Target, a phage protein: MMTNMREEFEDRFPIPEGIEWRDTDYFPVQTDNVHVYVALAGVSARYTSMWKAWQASRAALRVELPDDGIEDCRRDWQNSCRDNFDTGYCYATDRITQALQQAGIEVK

Starting nanobody, numbered sequentially along its chain: QLQLVESGGGLVQPGGSLRLSCEASGFTSSPNLMGWYRQAPGKQRELVAFADLGGGTVFADSVKGRFTISRDNAKNTVYLQMNSLRPEDTAIYYCAAVTYSGYDETEYWGKGTPVTVSS

A model of the two together, with the target as the first chain:
Amino acid sequence: MMTNMREEFEDRFPIPEGIEWRDTDYFPVQTDNVHVYVALAGVSARYTSMWKAWQASRAALRVELPDDGIEDCRRDWQNSCRDNFDTGYCYATDRITQALQQAGIEVK
Amino acid sequence: QLQLVESGGGLVQPGGSLRLSCEASGFTSSPNLMGWYRQAPGKQRELVAFADLGGGTVFADSVKGRFTISRDNAKNTVYLQMNSLRPEDTAIYYCAAVTYSGYDETEYWGKGTPVTVSS
């Protein structure tokens, strides 16, 4: 499986000291000082907001590929000289589409 | 509009127990922290305990091992179970909620519920 979105986010923006992932959001690690805990709660809230913005940005990304030749390529990969060009176009389009989708980018 | 309503305070003998409740209303989403402060006569207000949205809790040293805190995020309600009460726990207990928006921290307070621990 490819690197998941959260791993990619945490690689780009390292988890602040004293913060950990718990189930659905980031929270303070256990501490025995109430004042430190309240301060860490603020840090974790900001980091969780960054994570949610990262997710929203990824969900909003859309790419439109050229649609010329796509239907021809899907019908017949091997039967003519024009089919050789169309086959190359579809192969490249499929490879690019798969790479974009694995990166979390919607292809229209 | 935004309200925190405490209940469960009262008079109790040393060694006894009380359970405080606080219901938050008017919040569009659950507060990041809910918990309790207390203020005894002639003393500064102090933090007692807080709970976050993910089950994390923290306690003041003076109450560790005697108090527990829990919250019901669906009801926006926090509970403070106070066991092995001592006369020095006598105070007005205030419910508190903390929200964060960017770097802005906002604290909300209840009116307080008195707790007296006396023979």

All structures and shifts in binding described here are computed predictions, and none has been checked by measurement.

## Mutant 1: G56->E

In which direction does G56->E, in the binder's CDR2, push binding?

Downward, by prediction, so the starting design remains the incumbent, the best design so far. G56 makes a backbone hydrogen bond to target Y37, whereas the mutant cannot be placed reliably on the target. Glycine has no side chain, and a charged glutamate may be hard to accommodate at such close range.

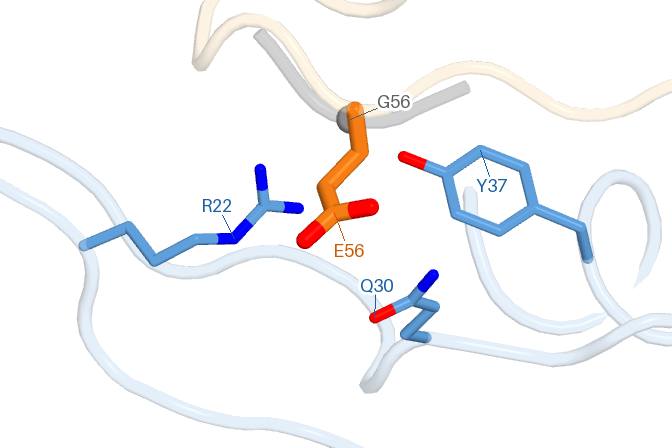
G56->E, with the old residue in gray, the new side chain in orange and target R22, Q30 and Y37 in blue. Each close-up shows one of several predicted models, with close polar atoms joined by dashes; some don't hold up in repeat predictions, and the text doesn't count them.

## Mutant 2: Y100->L

What consequence does Y100->L, in the binder's CDR3, have for binding?

Predicted binding weakens, and the incumbent stays. Y100 lies against A41, G42 and A45 of a target helix and hydrogen-bonds to the backbone of target V38. With leucine, no dependable complex emerges. Small alanines and glycine leave a shallow patch on a helix, which a flat ring probably covers better than a branched chain.

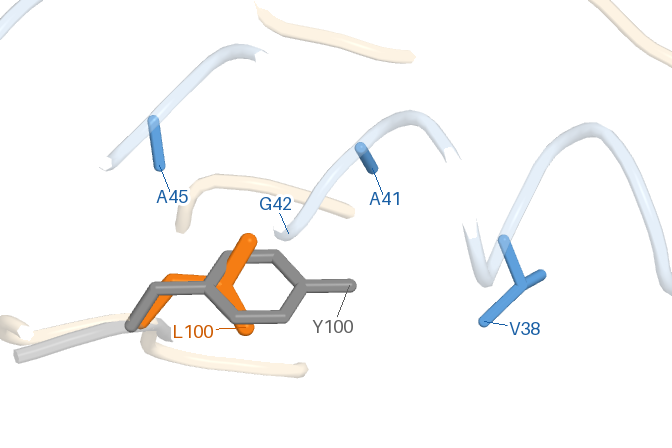
Y100->L beside target V38, A41, G42 and A45.

## Mutant 3: Y100->V

Would ordering Y100->V give me a better binder than I have now?

No, a worse one is predicted, and the change is dropped. The mutant's position on the target is uncertain. Valine is hydrophobic but much shorter than tyrosine, so it likely cannot span the target helix from V38 to A45.

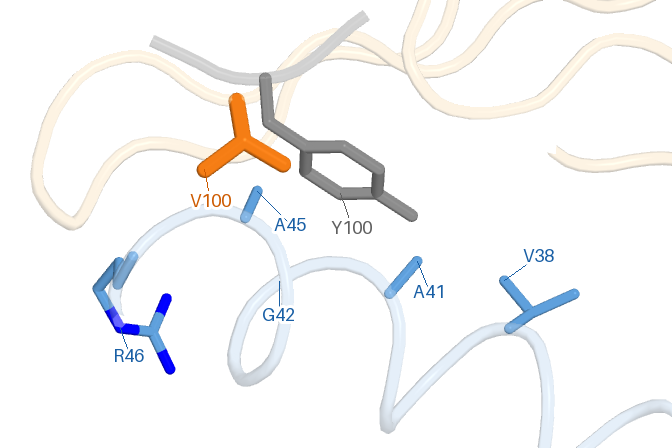
Y100->V with target V38, A41, G42, A45 and R46.

## Mutant 4: Y100->T

Which way does the binder change Y100->T move binding?

Down, in the prediction, so Y100 stays. Threonine has a hydroxyl, as tyrosine does, but holds it close to the backbone and has no ring to lay over target A41, G42 and A45. No trustworthy bound structure results, which suggests that a hydroxyl alone is not enough here.

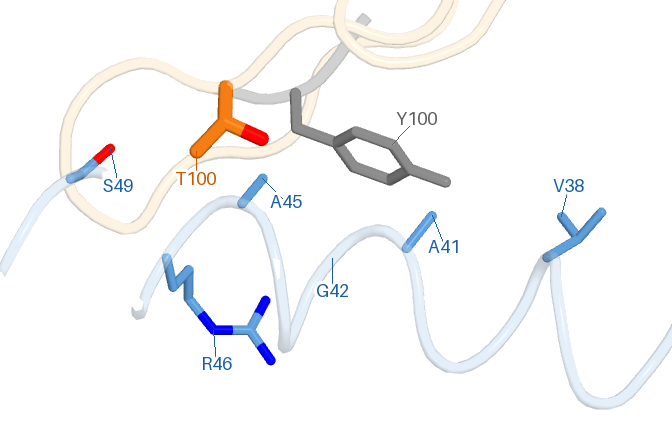
Y100->T with target V38, A41, G42, A45, R46 and S49.

## Mutant 5: L33->W

What does L33->W, in the binder's CDR1, do to binding?

Binding is computed to weaken, and the incumbent holds. L33 rests against target V38 and A41, a good nonpolar match. The tryptophan mutant has no well-defined placement, so its contacts are unknown, but the double ring may be too bulky for the space that leucine fills.

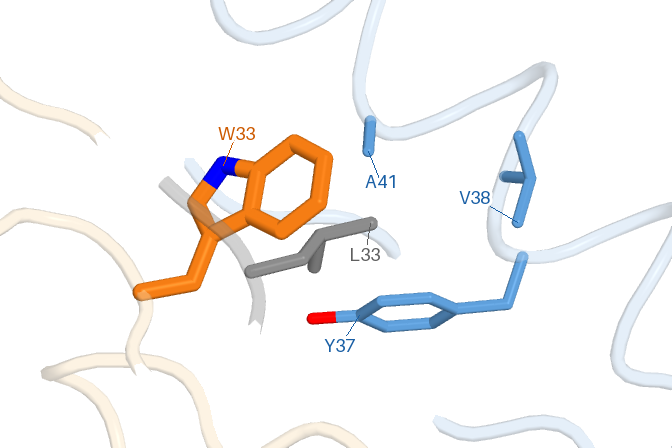
L33->W near target Y37, V38 and A41.

## Mutant 6: V58->L

Would a nanobody carrying V58->L in CDR2 be a better one to order?

Yes, it is predicted to bind better and becomes the incumbent. Both side chains touch V34 and Y37 on the target helix, while binder L47 loses its contact with target H35. The contacts alone therefore do not explain the gain. Leucine's extra carbon may let it fit more snugly against the same hydrophobic partners.

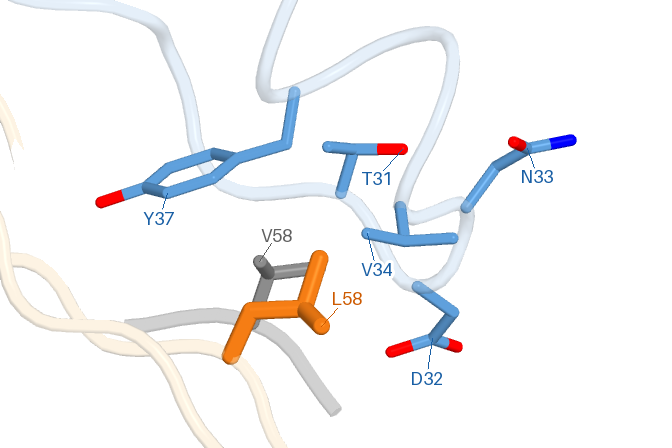
V58->L beside target T31, D32, N33, V34 and Y37.

## Mutant 7: Y100->Q

In which direction does Y100->Q push the new incumbent's binding?

Sharply downward, as modelled, and the change is discarded. Tyrosine's contacts with target V38, A41, G42 and A45 give way to a complex too uncertain to interpret. Glutamine can form hydrogen bonds, but its flexible, polar side chain is probably a poor cover for this nonpolar patch.

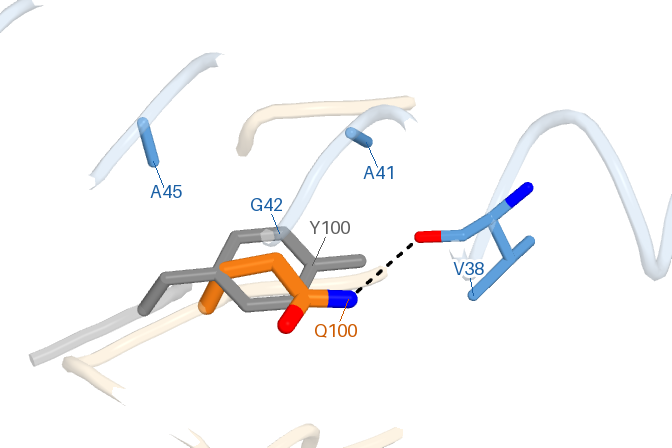
Y100->Q with target V38, A41, G42 and A45.

## Mutant 8: V98->Y

How does V98->Y, in the binder's CDR3, affect binding?

Predicted binding becomes weaker, so V98 is retained. Valine has no consistent contact with the target, whereas tyrosine reaches target V38. That added contact does not account for the decline. The larger ring may crowd neighbouring binder residues, costing more than it contributes.

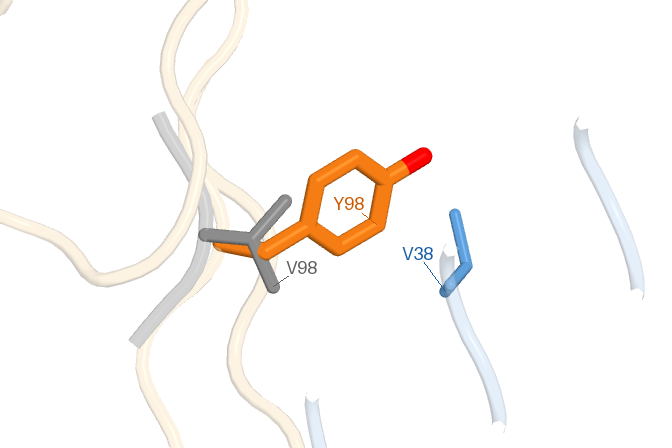
V98->Y and target V38.

## Mutant 9: T57->L

Would I get a better binder by ordering T57->L, in CDR2?

No, the prediction is for a worse one, and the incumbent stands. Either residue hydrogen-bonds to target Q30 through its backbone, so the contacts offer no explanation. Perhaps threonine, which is polar and branches close to the backbone, better supports the local shape of CDR2.

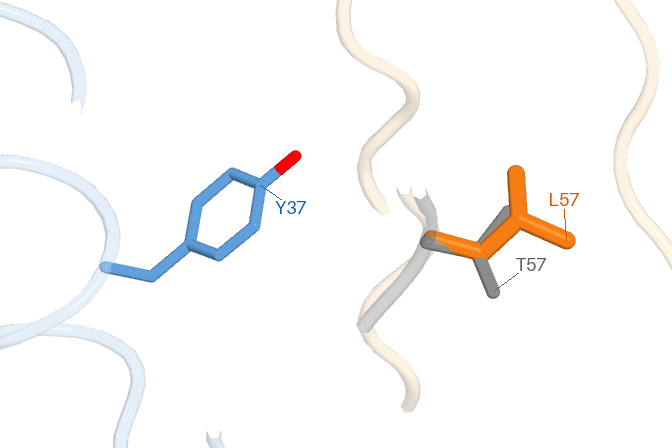
T57->L shown with target Y37.

## Mutant 10: G54->F

Which way does G54->F, in the binder's CDR2, send binding?

Far downward, by computation, so G54 stays. Its backbone hydrogen-bonds to R22 on a target strand, while the mutant finds no reliable bound arrangement. A phenyl ring may not fit where the loop approaches this strand, or the loop may need a bend that glycine adopts most easily.

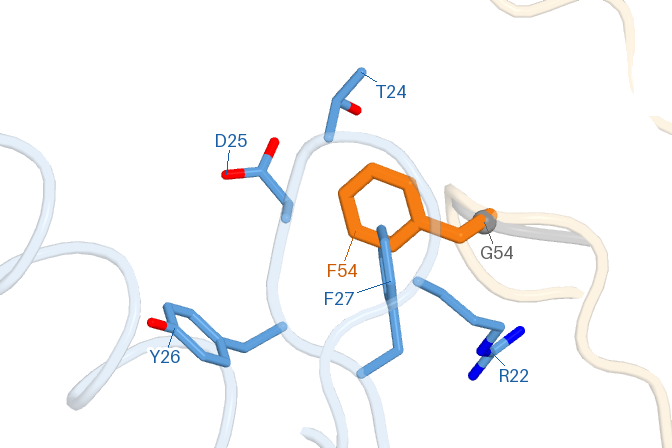
G54->F laid onto the earlier design's pose, with target R22, T24, D25, Y26 and F27.

## Mutant 11: Y103->W

What consequence does Y103->W, in the binder's CDR3, have for binding?

Binding is expected to weaken, and the change is not kept. Both rings lie against target R46, and binder L58 picks up a contact with target T31. Aromatic rings generally pair well with arginine, so these contacts leave the loss unexplained.

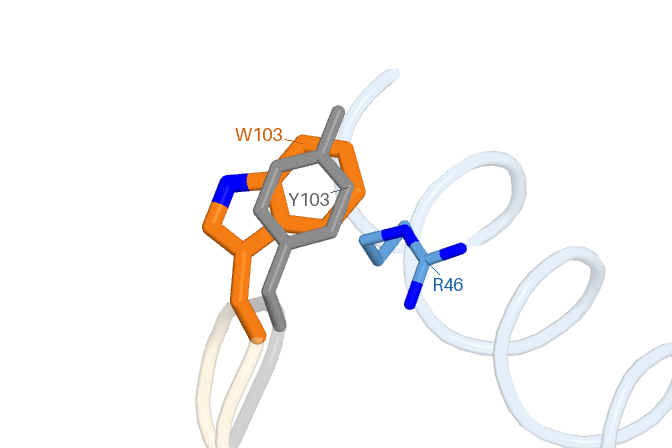
Y103->W beside target R46.

## Mutant 12: G54->L

Would ordering G54->L improve on the binder I have?

No, it is predicted to be far worse, and the incumbent remains. The mutant cannot be positioned with any certainty, so the fate of the backbone hydrogen bond to target R22 is unknown. Leucine fares like phenylalanine, pointing to added bulk or lost backbone freedom as the likely problem.

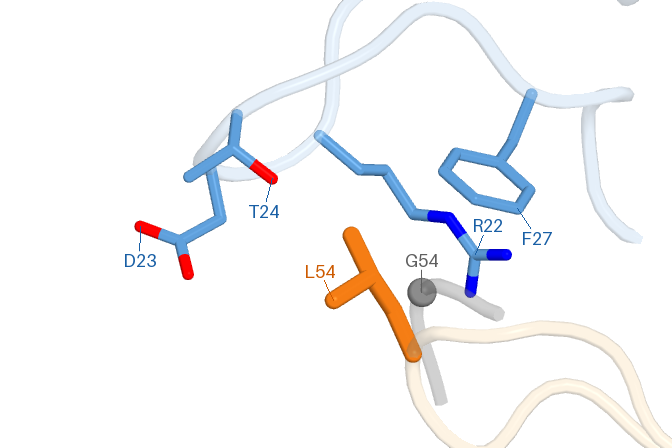
G54->L with target R22, D23, T24 and F27.

## Mutant 13: D52->Y

In which direction does D52->Y, in the binder's CDR2, move binding?

Steeply downward, in the prediction, so D52 is kept. The aspartate forms a salt bridge with target R22, hydrogen-bonds to target Y37 and sits against both F27 and Y37. The mutant yields no credible complex. Tyrosine removes the charge and adds bulk, and either could be responsible.

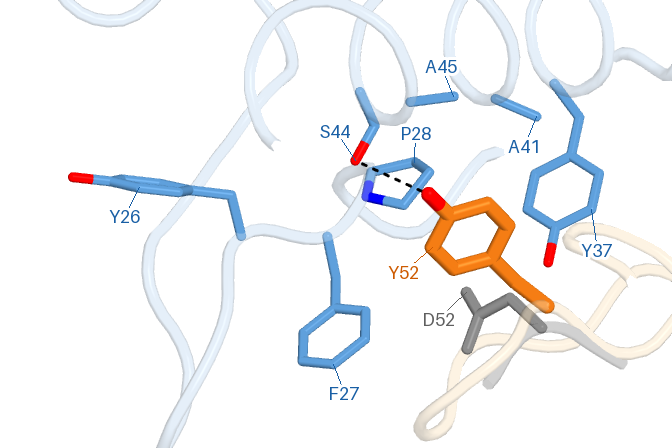
D52->Y with target Y26, F27, P28, Y37, A41, S44 and A45.

## Mutant 14: Y100->F

What happens to binding with the binder change Y100->F?

Predicted binding becomes stronger, and this mutant, which also carries L58, is the new incumbent. Phenylalanine gives up the hydrogen bond to the backbone of target V38 but lies against V38, A41, G42 and A45. Binder L58 also gains a contact with target T31.

Given the losses with leucine, valine, threonine and glutamine, the aromatic ring appears to be what matters. Tyrosine's hydrogen bond may not repay the cost of taking its hydroxyl out of water.

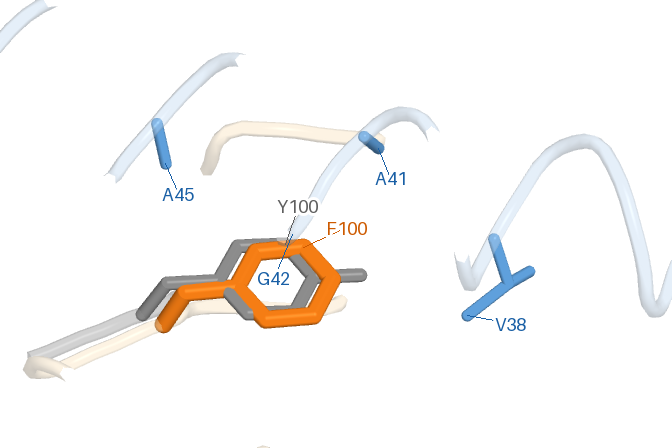
Y100->F beside target V38, A41, G42 and A45.

## Mutant 15: D52->S

Is the D52->S mutant a better binder to order than the incumbent?

No, it is computed to be much worse and is set aside. Aspartate's contacts with target R22, F27 and Y37 give way to an uncertain placement. Serine is small and can hydrogen-bond, but it cannot form a salt bridge. Since small and large neutral replacements both fare badly, the negative charge facing R22 is probably important.

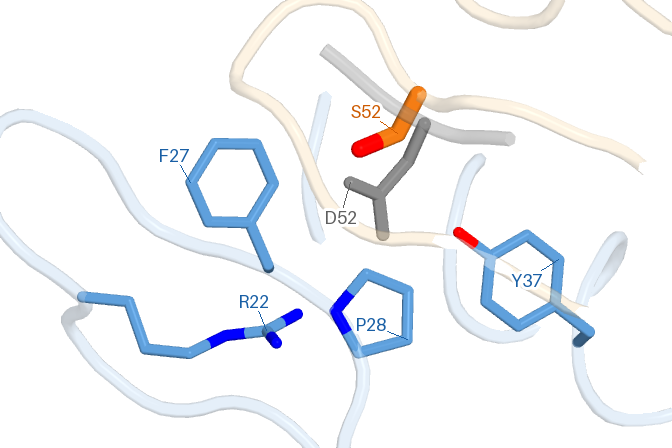
D52->S with target R22, F27, P28 and Y37.

## Mutant 16: E107->W

Which way does E107->W, in the binder's CDR3, push binding?

Upward, by prediction, so W107 joins L58 and F100 in the incumbent. Glutamate makes no lasting target contact, whereas tryptophan reaches target V38. Elsewhere, binder D52 adds a backbone hydrogen bond to target Y37, and binder L58 meets target N33.

The broad ring plausibly helps bury the hydrophobic V38. Tyrosine at binder position 98 touches the same residue with the opposite outcome, so where a ring is anchored seems to matter.

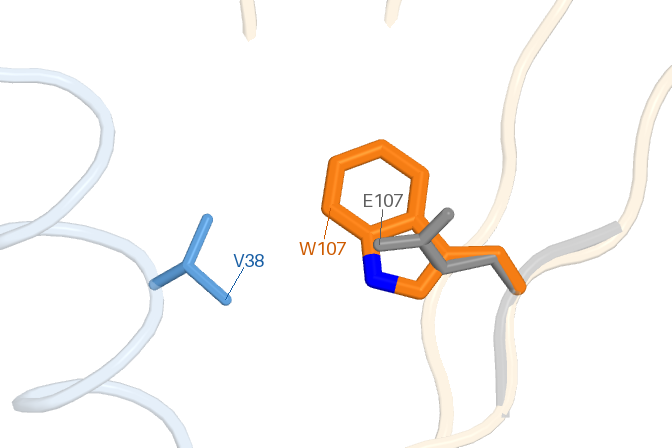
E107->W and target V38.

## Mutant 17: L33->D

What effect does L33->D, in the binder's CDR1, have on binding?

Modelled binding becomes far weaker, and the incumbent stays. L33 touches target Y37, V38 and A41, while aspartate keeps only Y37, to which it adds a hydrogen bond. Binder D52 also stops packing against target Y37, binder F100 loses target V38, and binder G102 loses its backbone hydrogen bond to target R46. A charge in this nonpolar setting likely unsettles the surrounding interface.

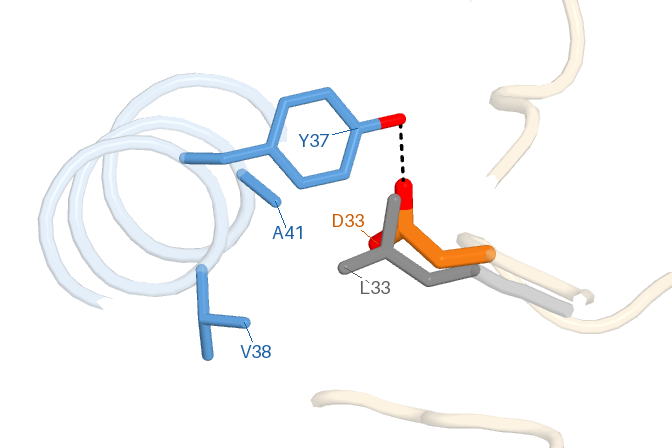
L33->D near target Y37, V38 and A41.

## Mutant 18: L58->K

Would ordering L58->K give me a better binder than I have now?

No, a far worse one is predicted, so L58 stays. Leucine touches target T31, D32, N33, V34 and Y37. Lysine loses T31 and N33, and it hydrogen-bonds to the backbone of D32 without forming a salt bridge. Binder F50 also loses target Y37, and binder G102 its hydrogen bond to target R46. The new bond probably cannot offset poorer packing and a charge beside hydrophobic residues.

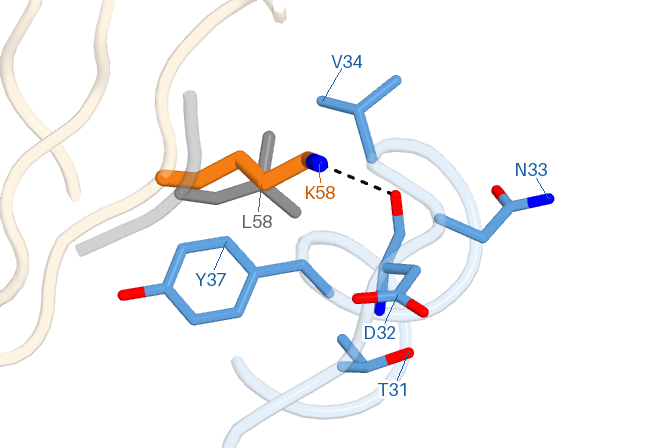
L58->K beside target T31, D32, N33, V34 and Y37.

## The best design

The final incumbent combines V58->L, Y100->F and E107->W. It is predicted to bind far better than the starting design, and its interface is modelled with confidence.

Its sequence: QLQLVESGGGLVQPGGSLRLSCEASGFTSSPNLMGWYRQAPGKQRELVAFADLGGGTLFADSVKGRFTISRDNAKNTVYLQMNSLRPEDTAIYYCAAVTFSGYDETWYWGKGTPVTVSS

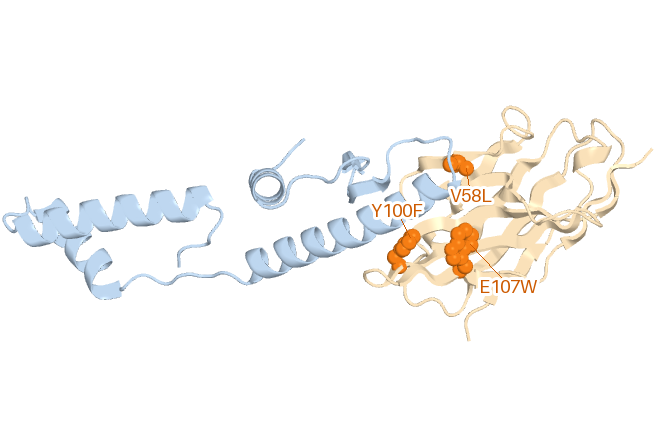
The whole final complex, with the target in pale blue, the binder in pale orange and the side chains that differ from the start as orange spheres.

## What this target wants from a binder

The predictions favor well-fitted hydrophobic side chains along the target helix from V34 to A45. On the binder, that means leucine at 58 against target V34, Y37 and the preceding loop, and leucine at 33 against target Y37, V38 and A41. Binder position 100 does best with an aromatic ring over target A41, G42 and A45, with phenylalanine ahead of tyrosine, while tryptophan at 107 adds cover for target V38.

Beside this patch, they favor a polar anchor in CDR2: aspartate at 52 paired with target R22 and Y37, and glycines at 54 and 56, whose backbones bond to those same residues. Binder T57, V98 and Y103, the last lying against target R46, are each preferred to the single alternative tried.

The predictions argue against neutral replacements for binder D52, large side chains at 54, glutamate at 56, nonaromatic residues at 100, tryptophan or aspartate at 33, and lysine at 58. An added contact or hydrogen bond is not enough to raise predicted binding, and the side chain's size, shape and polarity appear to be the better guide.